Engineer: An arginine on one of the target's helices meets a binder glutamate, amid a site of greasy patches and charged side chains. The target is transcription factor E from a Candidatus Bathyarchaeota archaeon, possibly just one domain of it.

Target sequence: MGLEESSKLLESIVSSIIGRDGVKLIKLLEDGVPRTVEEIAFQTGIRMSDIRKALYTLSKLALASTIREYSGGQYGVYQYKWILHKERVDGFINQEKRKILKRLRERMEFEESNQFYVCENDGDHRYTFDEAMDVNFKCKKCGAILKPIDNSRLRGILEKVIEEIERSI

Starting minibinder, 78 residues: DDEEERLFPFAIALTFAVSVGLRNGYSPKEVARVVKELVKELPPKARKKVAELALNNLDLYGEASPELREELEKLFRQ

Modelled complex:
């Protein structure tokens, strides 16, 4: 898994909001230097609207906030600058990993406790045994007979993902 | 906005499942099946959005082959 570092996982989260520019945004903010949105836009080339969207989302996650900085000596003004709270990121990422693990374990239990059937003409929909019984083992869409399907490879993927995430906490 | 935040755990889970599956020799079709099963708890509109988020994450790390993209898109076409 190429997402073992907290900063890379944070890059992934932000990139899901604003695209690949999320990598540049996080790499800039990791130095802990407070910056205005305008400074960030100038230094990264990212649209201000995307920067605001990402920072607002991070703020809702308590991973970023504004600070007030005075500039320009006795005649300066206060500016509101954004800072990434690096010290909070590891805890946040581990909390998200635990949420993911819960869902994956629940899915694994479901996959382990059921037998599945599919229509060879519509492999998108799996029937449990009970669901297949309800339709007399005939596909709802085309009427073809449902055939049992082995889910051992799917369970294998789930097992590896669970193991990898557990090791990374 | 709030709805998007709730999708992050699913998008991350899908990203992990796909990446781990491919590295362990599972085919794009097999990992796409895992994606399909993991998103079944979500409303149909949210399923497509989460899959798109996961693909964007995989693109970030060079793991979104054309075949994988086609298989994931195929799972959510009507």
């Amino acid at each position: 898994m190429g997402l073992e570092e907290s900063s890379k996982l944070l890059e992934s989260i932000v990139s899901s909001i604003i695209g690949r520019d999320g990598v540049k945004l996080i790499k800039l903010l990791e130095d802990g230097v407070p910056r205005t949105v305008e400074e960030i836009a100038f230094q990264t080339g990212i649209r201000m609207s995307d920067i605001r969207k990402a920072l607002y989302t991070l703020s809702k996650l308590a991973l970023a906030s504004t600070i007030r900085e005075y500039s320009g000596g006795q005649y300066g003004v206060y500016q509101y600058k954004w800072i990434l709270h690096k010290e909070r990121v590891d805890g946040f990422i581990n909390q998200e990993k635990r949420k993911i693990l819960k869902r994956l374990r629940e899915r694994m239990e479901f996959e382990e406790s059921n037998q599945f059937y599919v229509c060879e003409n519509d492999g998108d929909h799996r029937y449990t045994f009970d669901e297949a019984m309800d339709v007399n083992f005939k596909c709802k869409k085309c009427g073809a007979i449902l055939k049992p399907i082995d889910n051992s490879r799917l369970r294998g993927i789930l097992e590896k993902v669970i193991e990898e995430i557990e090791r990374s906490i | 906005d709030d709805e998007e935040e709730r999708l992050f755990p699913f998008a991350i889970a899908l990203t992990f499942a796909v990446s781990v599956g491919l590295r362990n020799g599972y085919s794009p079709k097999e990992v796409a099946r895992v994606v399909k099963e993991l998103v079944k708890e979500l409303p149909p509109k949210a399923r497509k959005k989460v899959a798109e988020l996961a693909l964007n994450n995989l693109d970030l790390y060079g793991e979104a082959s054309p075949e994988l993209r086609e298989e994931l898109e195929k799972l959510f076409r009507q």

What kind of evidence do we have?

Analyst: Every structure here is a model, and every verdict on binding is a prediction drawn from that modelled interface, with nothing measured. Each mutant carries swaps in the binder and is compared with the best design so far.

Engineer: What do L38F in helix 2 and N57P in helix 3 do?

Analyst: Predicted binding is about the same. Phe38 covers target Leu104 and Arg107 just as leucine does. Pro57 still touches target Ser12 but gives up asparagine's hydrogen bond. Neither swap is kept.

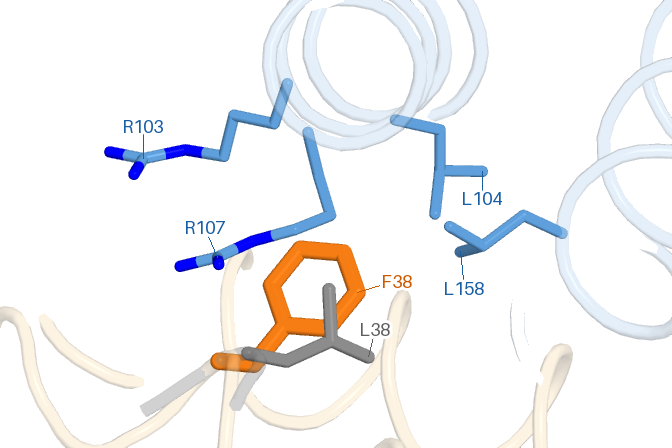
L38F beside target Arg103, Leu104, Arg107 and Leu158, with the old side chain gray, the new one orange and target residues blue. Here and below, any dashes link polar atoms that lie close in one sampled model; a bond that most other predictions lack is treated as absent in the text.

Engineer: And F16L with G21P, both in helix 1?

Analyst: There is no real change in predicted binding. Leu16 keeps phenylalanine's contacts with target Leu3 and Ile165 and adds Glu4. Pro21 rests against target Ile157 and Val161, where glycine only grazes Ile157. The extra contact brings no net gain, so both are left behind.

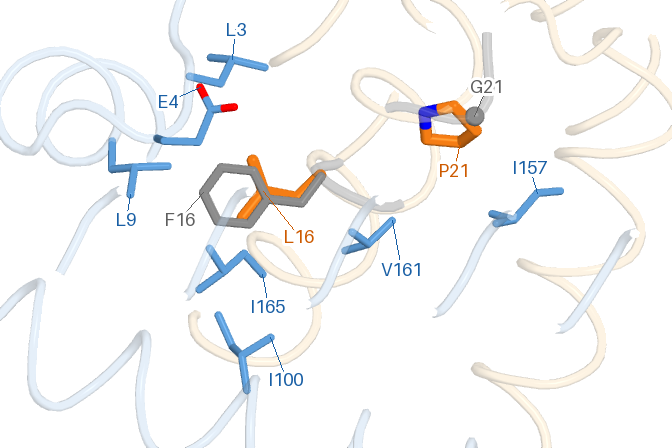
F16L and G21P among target Leu3, Glu4, Leu9, Ile100, Ile157, Val161 and Ile165.

Engineer: What about A13M, in helix 1?

Analyst: Predicted binding is stronger. Alanine reaches only target Ile100, while methionine extends to Arg103 and Leu104 too. Its long, flexible, nonpolar side chain probably fills space that a methyl group leaves empty. This becomes the best design so far.

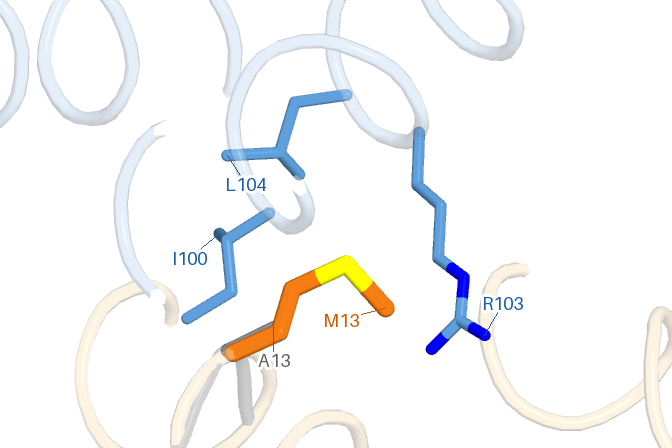
A13M with target Ile100, Arg103 and Leu104.

Engineer: How does L58Y fare in helix 3?

Analyst: It gives weaker predicted binding and is dropped. Neither side chain stays in touch with the target, so direct contacts don't explain this. Binder Phe16 loses target Ile100, which may reflect an indirect disturbance.

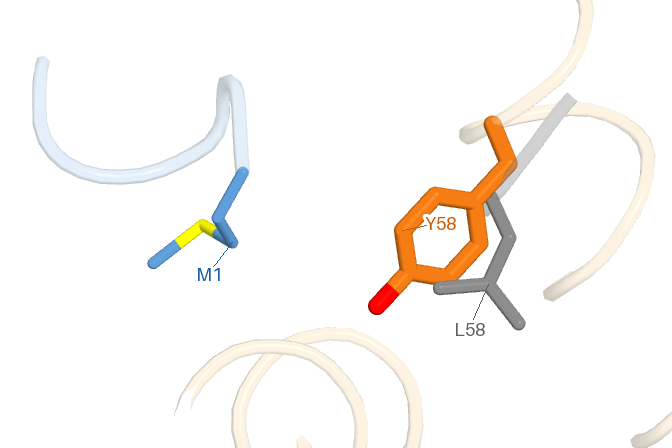
L58Y with target Met1.

Engineer: What happens with E37W, in helix 2?

Analyst: Predicted binding is weaker. Glu37 forms salt bridges with target Arg107 and Arg126, and its backbone hydrogen-bonds to Arg107. Tryptophan loses all of these, though it lies against target Arg107, Glu111, Leu154 and Leu158. Burying more surface, and no longer placing a negative charge near Glu111, apparently can't compensate. Glutamate stays.

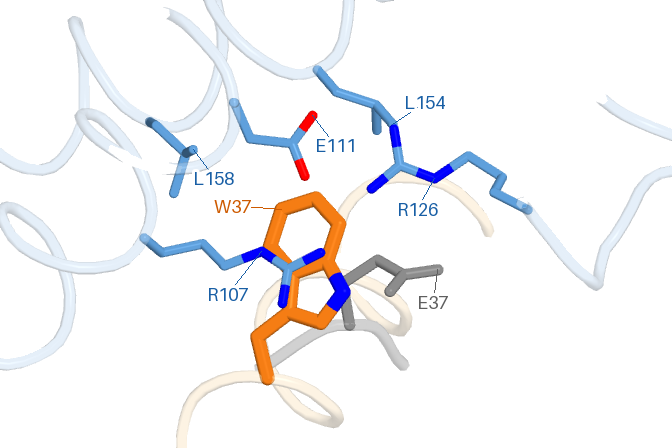
E37W among target Arg107, Glu111, Arg126, Leu154 and Leu158.

Engineer: Take Y26W, in the loop before helix 2, with V34F in that helix.

Analyst: Together they make predicted binding far weaker. Tyr26 spans target Arg153, Gly156 and Ile157, but tryptophan retains only Ile157. Phe34 adds target Leu158 to valine's Leu154 and Ile157, and the binder settles in a different position. The added bulk may not fit, though either swap could be responsible. Both are discarded.

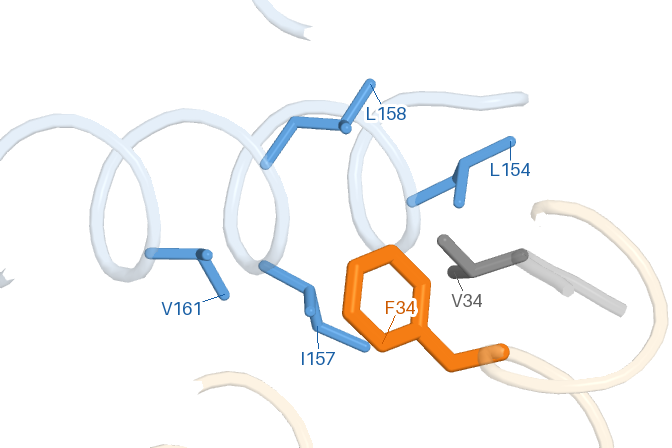
V34F against target Leu154, Ile157, Leu158 and Val161.

Engineer: And E30R with E41P, both in helix 2?

Analyst: Far weaker binding is predicted, so neither carries forward. Glu30 pairs with target Arg153, whereas Arg30 sets one positive charge against another. Position 41 has only glancing contact before and after, but proline could distort the helix, and binder Leu38 loses target Arg107. The two effects can't be separated.

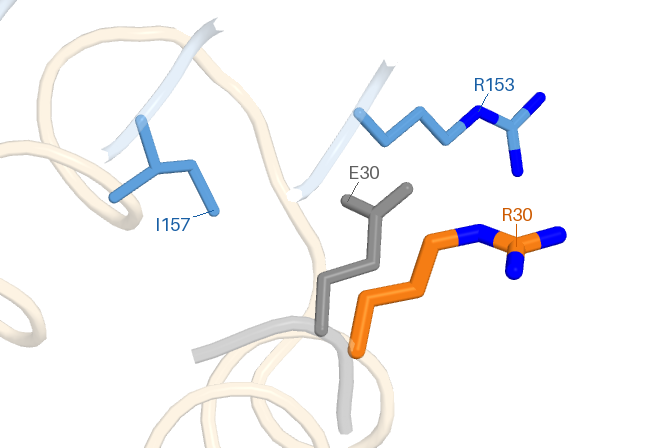
E30R with target Arg153 and Ile157.

Engineer: What does K36R do on that helix?

Analyst: It leaves predicted binding essentially level. Both side chains form a salt bridge with Asp124 in a target loop, although arginine lacks lysine's hydrogen bond to that residue's backbone. Either positive group seems adequate, and lysine stays.

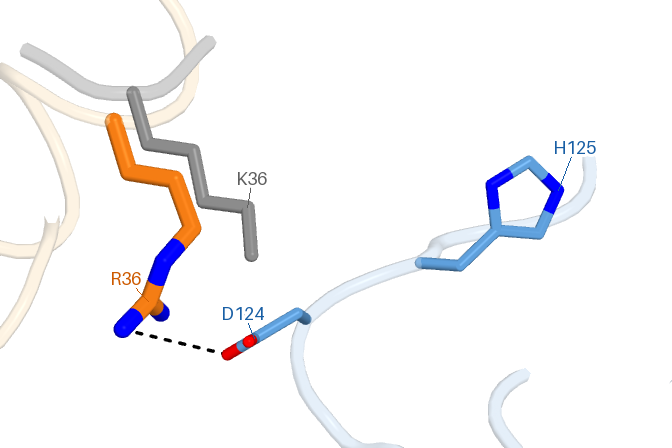
K36R near target Asp124 and His125.

Engineer: How about L53I, in helix 3?

Analyst: Predicted binding holds about steady. Leucine and isoleucine both lean on target Ser16, so the branching seems to matter little. Leucine remains.

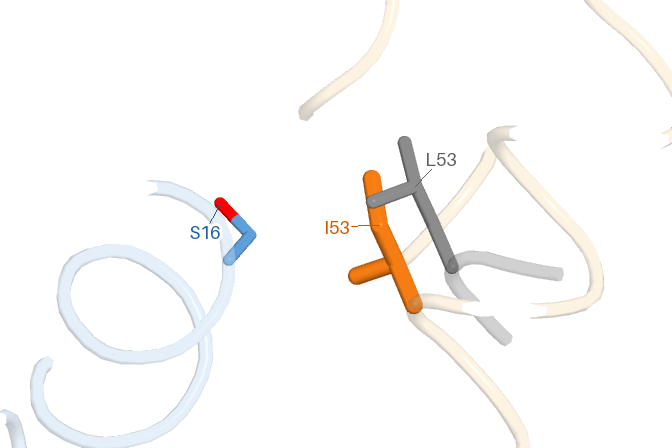
L53I beside target Ser16.

Engineer: What of P9L in helix 1, paired with L60I in helix 3?

Analyst: The mutant is comparable in predicted binding. Leu9 makes fuller contact with target Glu96 than proline does. Ile60 keeps target Arg20 but loses leucine's reach to Ser15 and Val23. A gain and a loss may cancel, and neither swap is adopted.

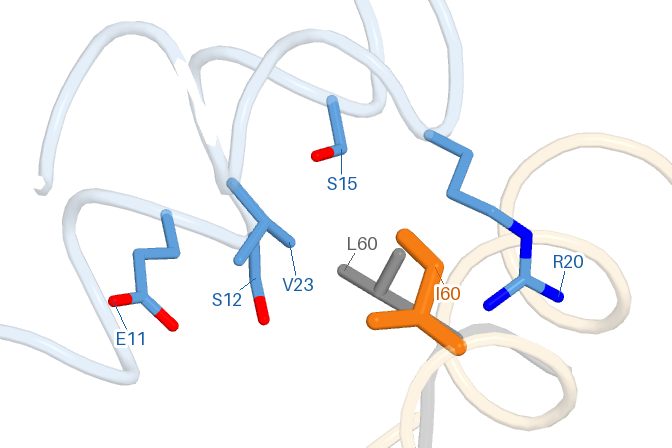
L60I with target Glu11, Ser12, Ser15, Arg20 and Val23.

Engineer: And E5L in helix 1 with E37D in helix 2?

Analyst: Predicted binding is much weaker. Leu5 touches target Lys60 and Leu61 but forfeits the salt bridge to Lys60, and binder Asp2 loses its own bridge to that lysine. The shorter Asp37 still pairs with target Arg107 and Arg126, yet loses the backbone hydrogen bond and contact with Leu154. Lost charge pairing, shorter reach or both could be the cause. Both glutamates stay.

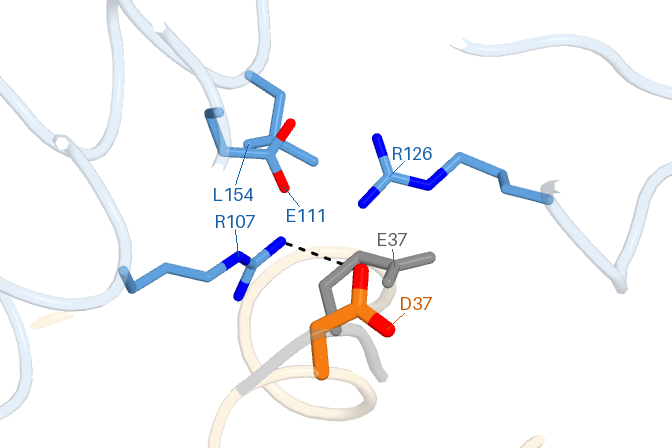
E37D among target Arg107, Glu111, Arg126 and Leu154.

Engineer: What comes of I12M and V20T, in helix 1?

Analyst: The pair yields stronger predicted binding. Met12 keeps isoleucine's contacts with target Ile13 and Ile100 and also reaches Glu96. Thr20 fits against target Lys160, Val161 and Glu164 as valine does, and its hydroxyl adds a hydrogen bond to Glu164. Either could help. Both join Met13 in the best design so far.

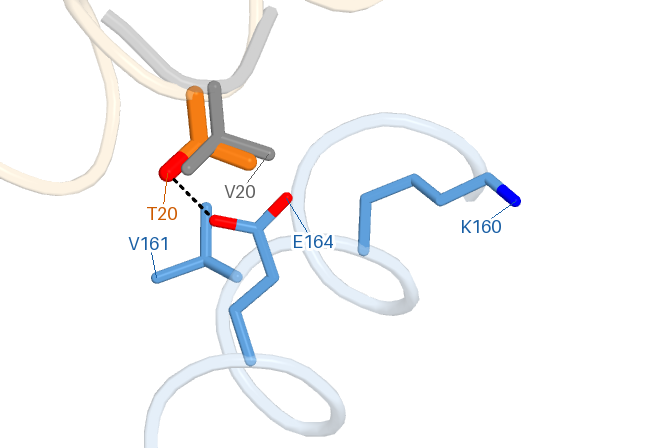
V20T with target Lys160, Val161 and Glu164.

Engineer: How does E37W behave in this background?

Analyst: Here predicted binding is far weaker. Tryptophan touches target Arg107, Glu111, Arg126 and Leu154, but both salt bridges and the backbone hydrogen bond vanish again. This suggests that a large neutral ring is a poor substitute for glutamate beside these arginines. The swap is dropped.

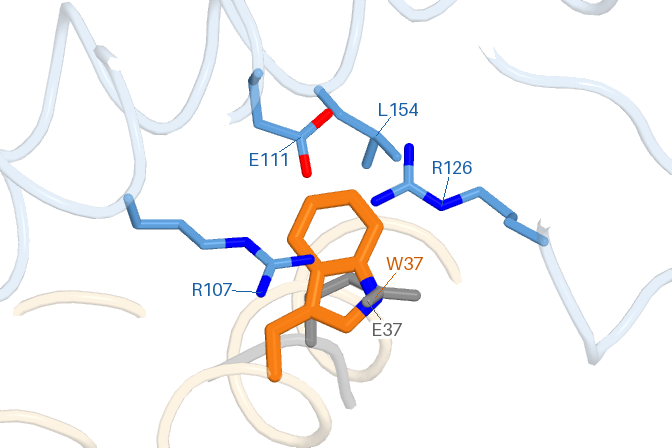
E37W with target Arg107, Glu111, Arg126 and Leu154.

Engineer: What about reverting with T20V while adding D59E in helix 3?

Analyst: Predicted binding hardly moves. Val20 keeps the same neighbours without the hydrogen bond to target Glu164, and Glu59 only brushes target Arg20, losing aspartate's salt bridge. Neither bond looks essential. That hints that Met12 supplies the earlier gain, though the second swap prevents a clean test. Thr20 and Asp59 remain.

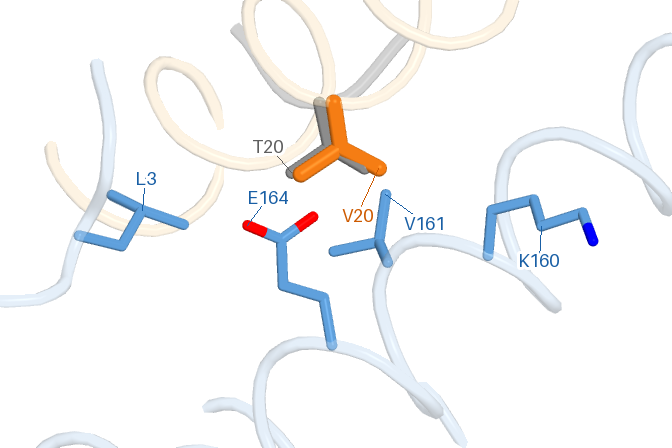
T20V near target Leu3, Lys160, Val161 and Glu164.

Engineer: And V39T, in helix 2?

Analyst: Weaker binding is predicted, and valine stays. Neither residue has lasting contact with the target, but binder Asn24 loses its hydrogen bond to target Glu164, and binder Glu41 its salt bridge to target Arg103. A polar hydroxyl might unsettle the binder's own packing, though the contacts don't establish that.

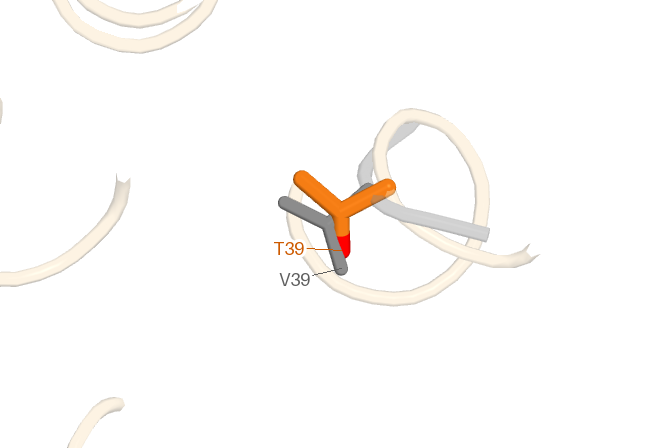
V39T, with no target residue close enough to be drawn.

Engineer: What does M12Y do in helix 1?

Analyst: It makes predicted binding weaker. Tyrosine leaves methionine's target partners, Ile13, Glu96 and Ile100, for Lys8, Leu9 and Ser12. The binder moves, and its Met13 loses target Arg103 and Leu104. The rigid ring probably can't fit where isoleucine and methionine do, so Met12 is retained.

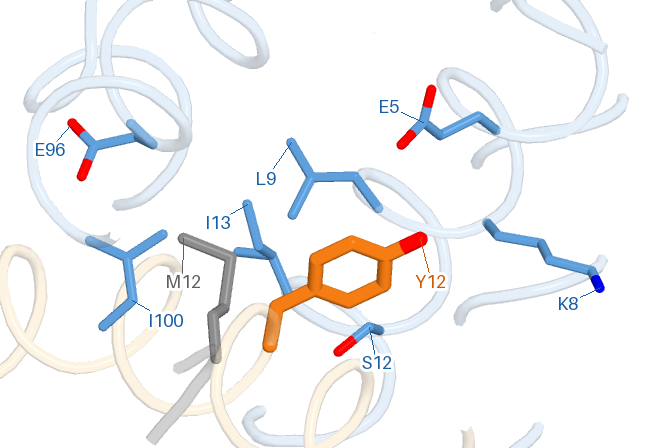
M12Y among target Glu5, Lys8, Leu9, Ser12, Ile13, Glu96 and Ile100.

Engineer: Which design comes out best overall?

Analyst: The one carrying I12M, A13M and V20T. Its predicted binding is far stronger than the starting design's, and its interface is modelled with confidence.

Final sequence: DDEEERLFPFAMMLTFAVSTGLRNGYSPKEVARVVKELVKELPPKARKKVAELALNNLDLYGEASPELREELEKLFRQ

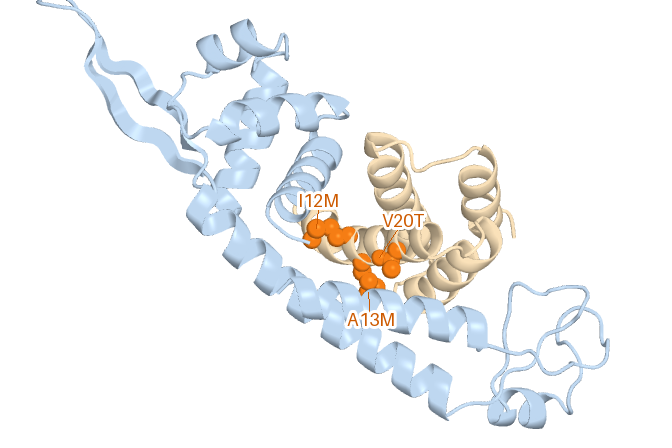
The whole final complex, with the target pale blue, the binder pale orange and side chains that differ from the start as orange spheres.

Engineer: So what does this target want from a binder?

Analyst: The predictions favor flexible nonpolar side chains at binder positions 12 and 13, covering target Ile13, Ile100 and Leu104, with the clearest evidence for Met13. Binder Phe8 and Phe16 extend that greasy face, and position 20 appears to accept threonine or valine.

They also favor glutamate at binder position 37, facing target Arg107 and Arg126, and a positive residue at 36 for target Asp124. On evidence from paired swaps only, they favor keeping binder Glu5 for target Lys60, binder Glu30 for target Arg153, and binder Tyr26 and Val34 around target Ile157.

The changes to avoid are tyrosine at 12, tryptophan at 37, enlarging 26 and 34 together, and the pairs E30R with E41P and E5L with E37D. Even away from the interface, the predictions favor binder Val39 and Leu58 over the more polar replacements tried.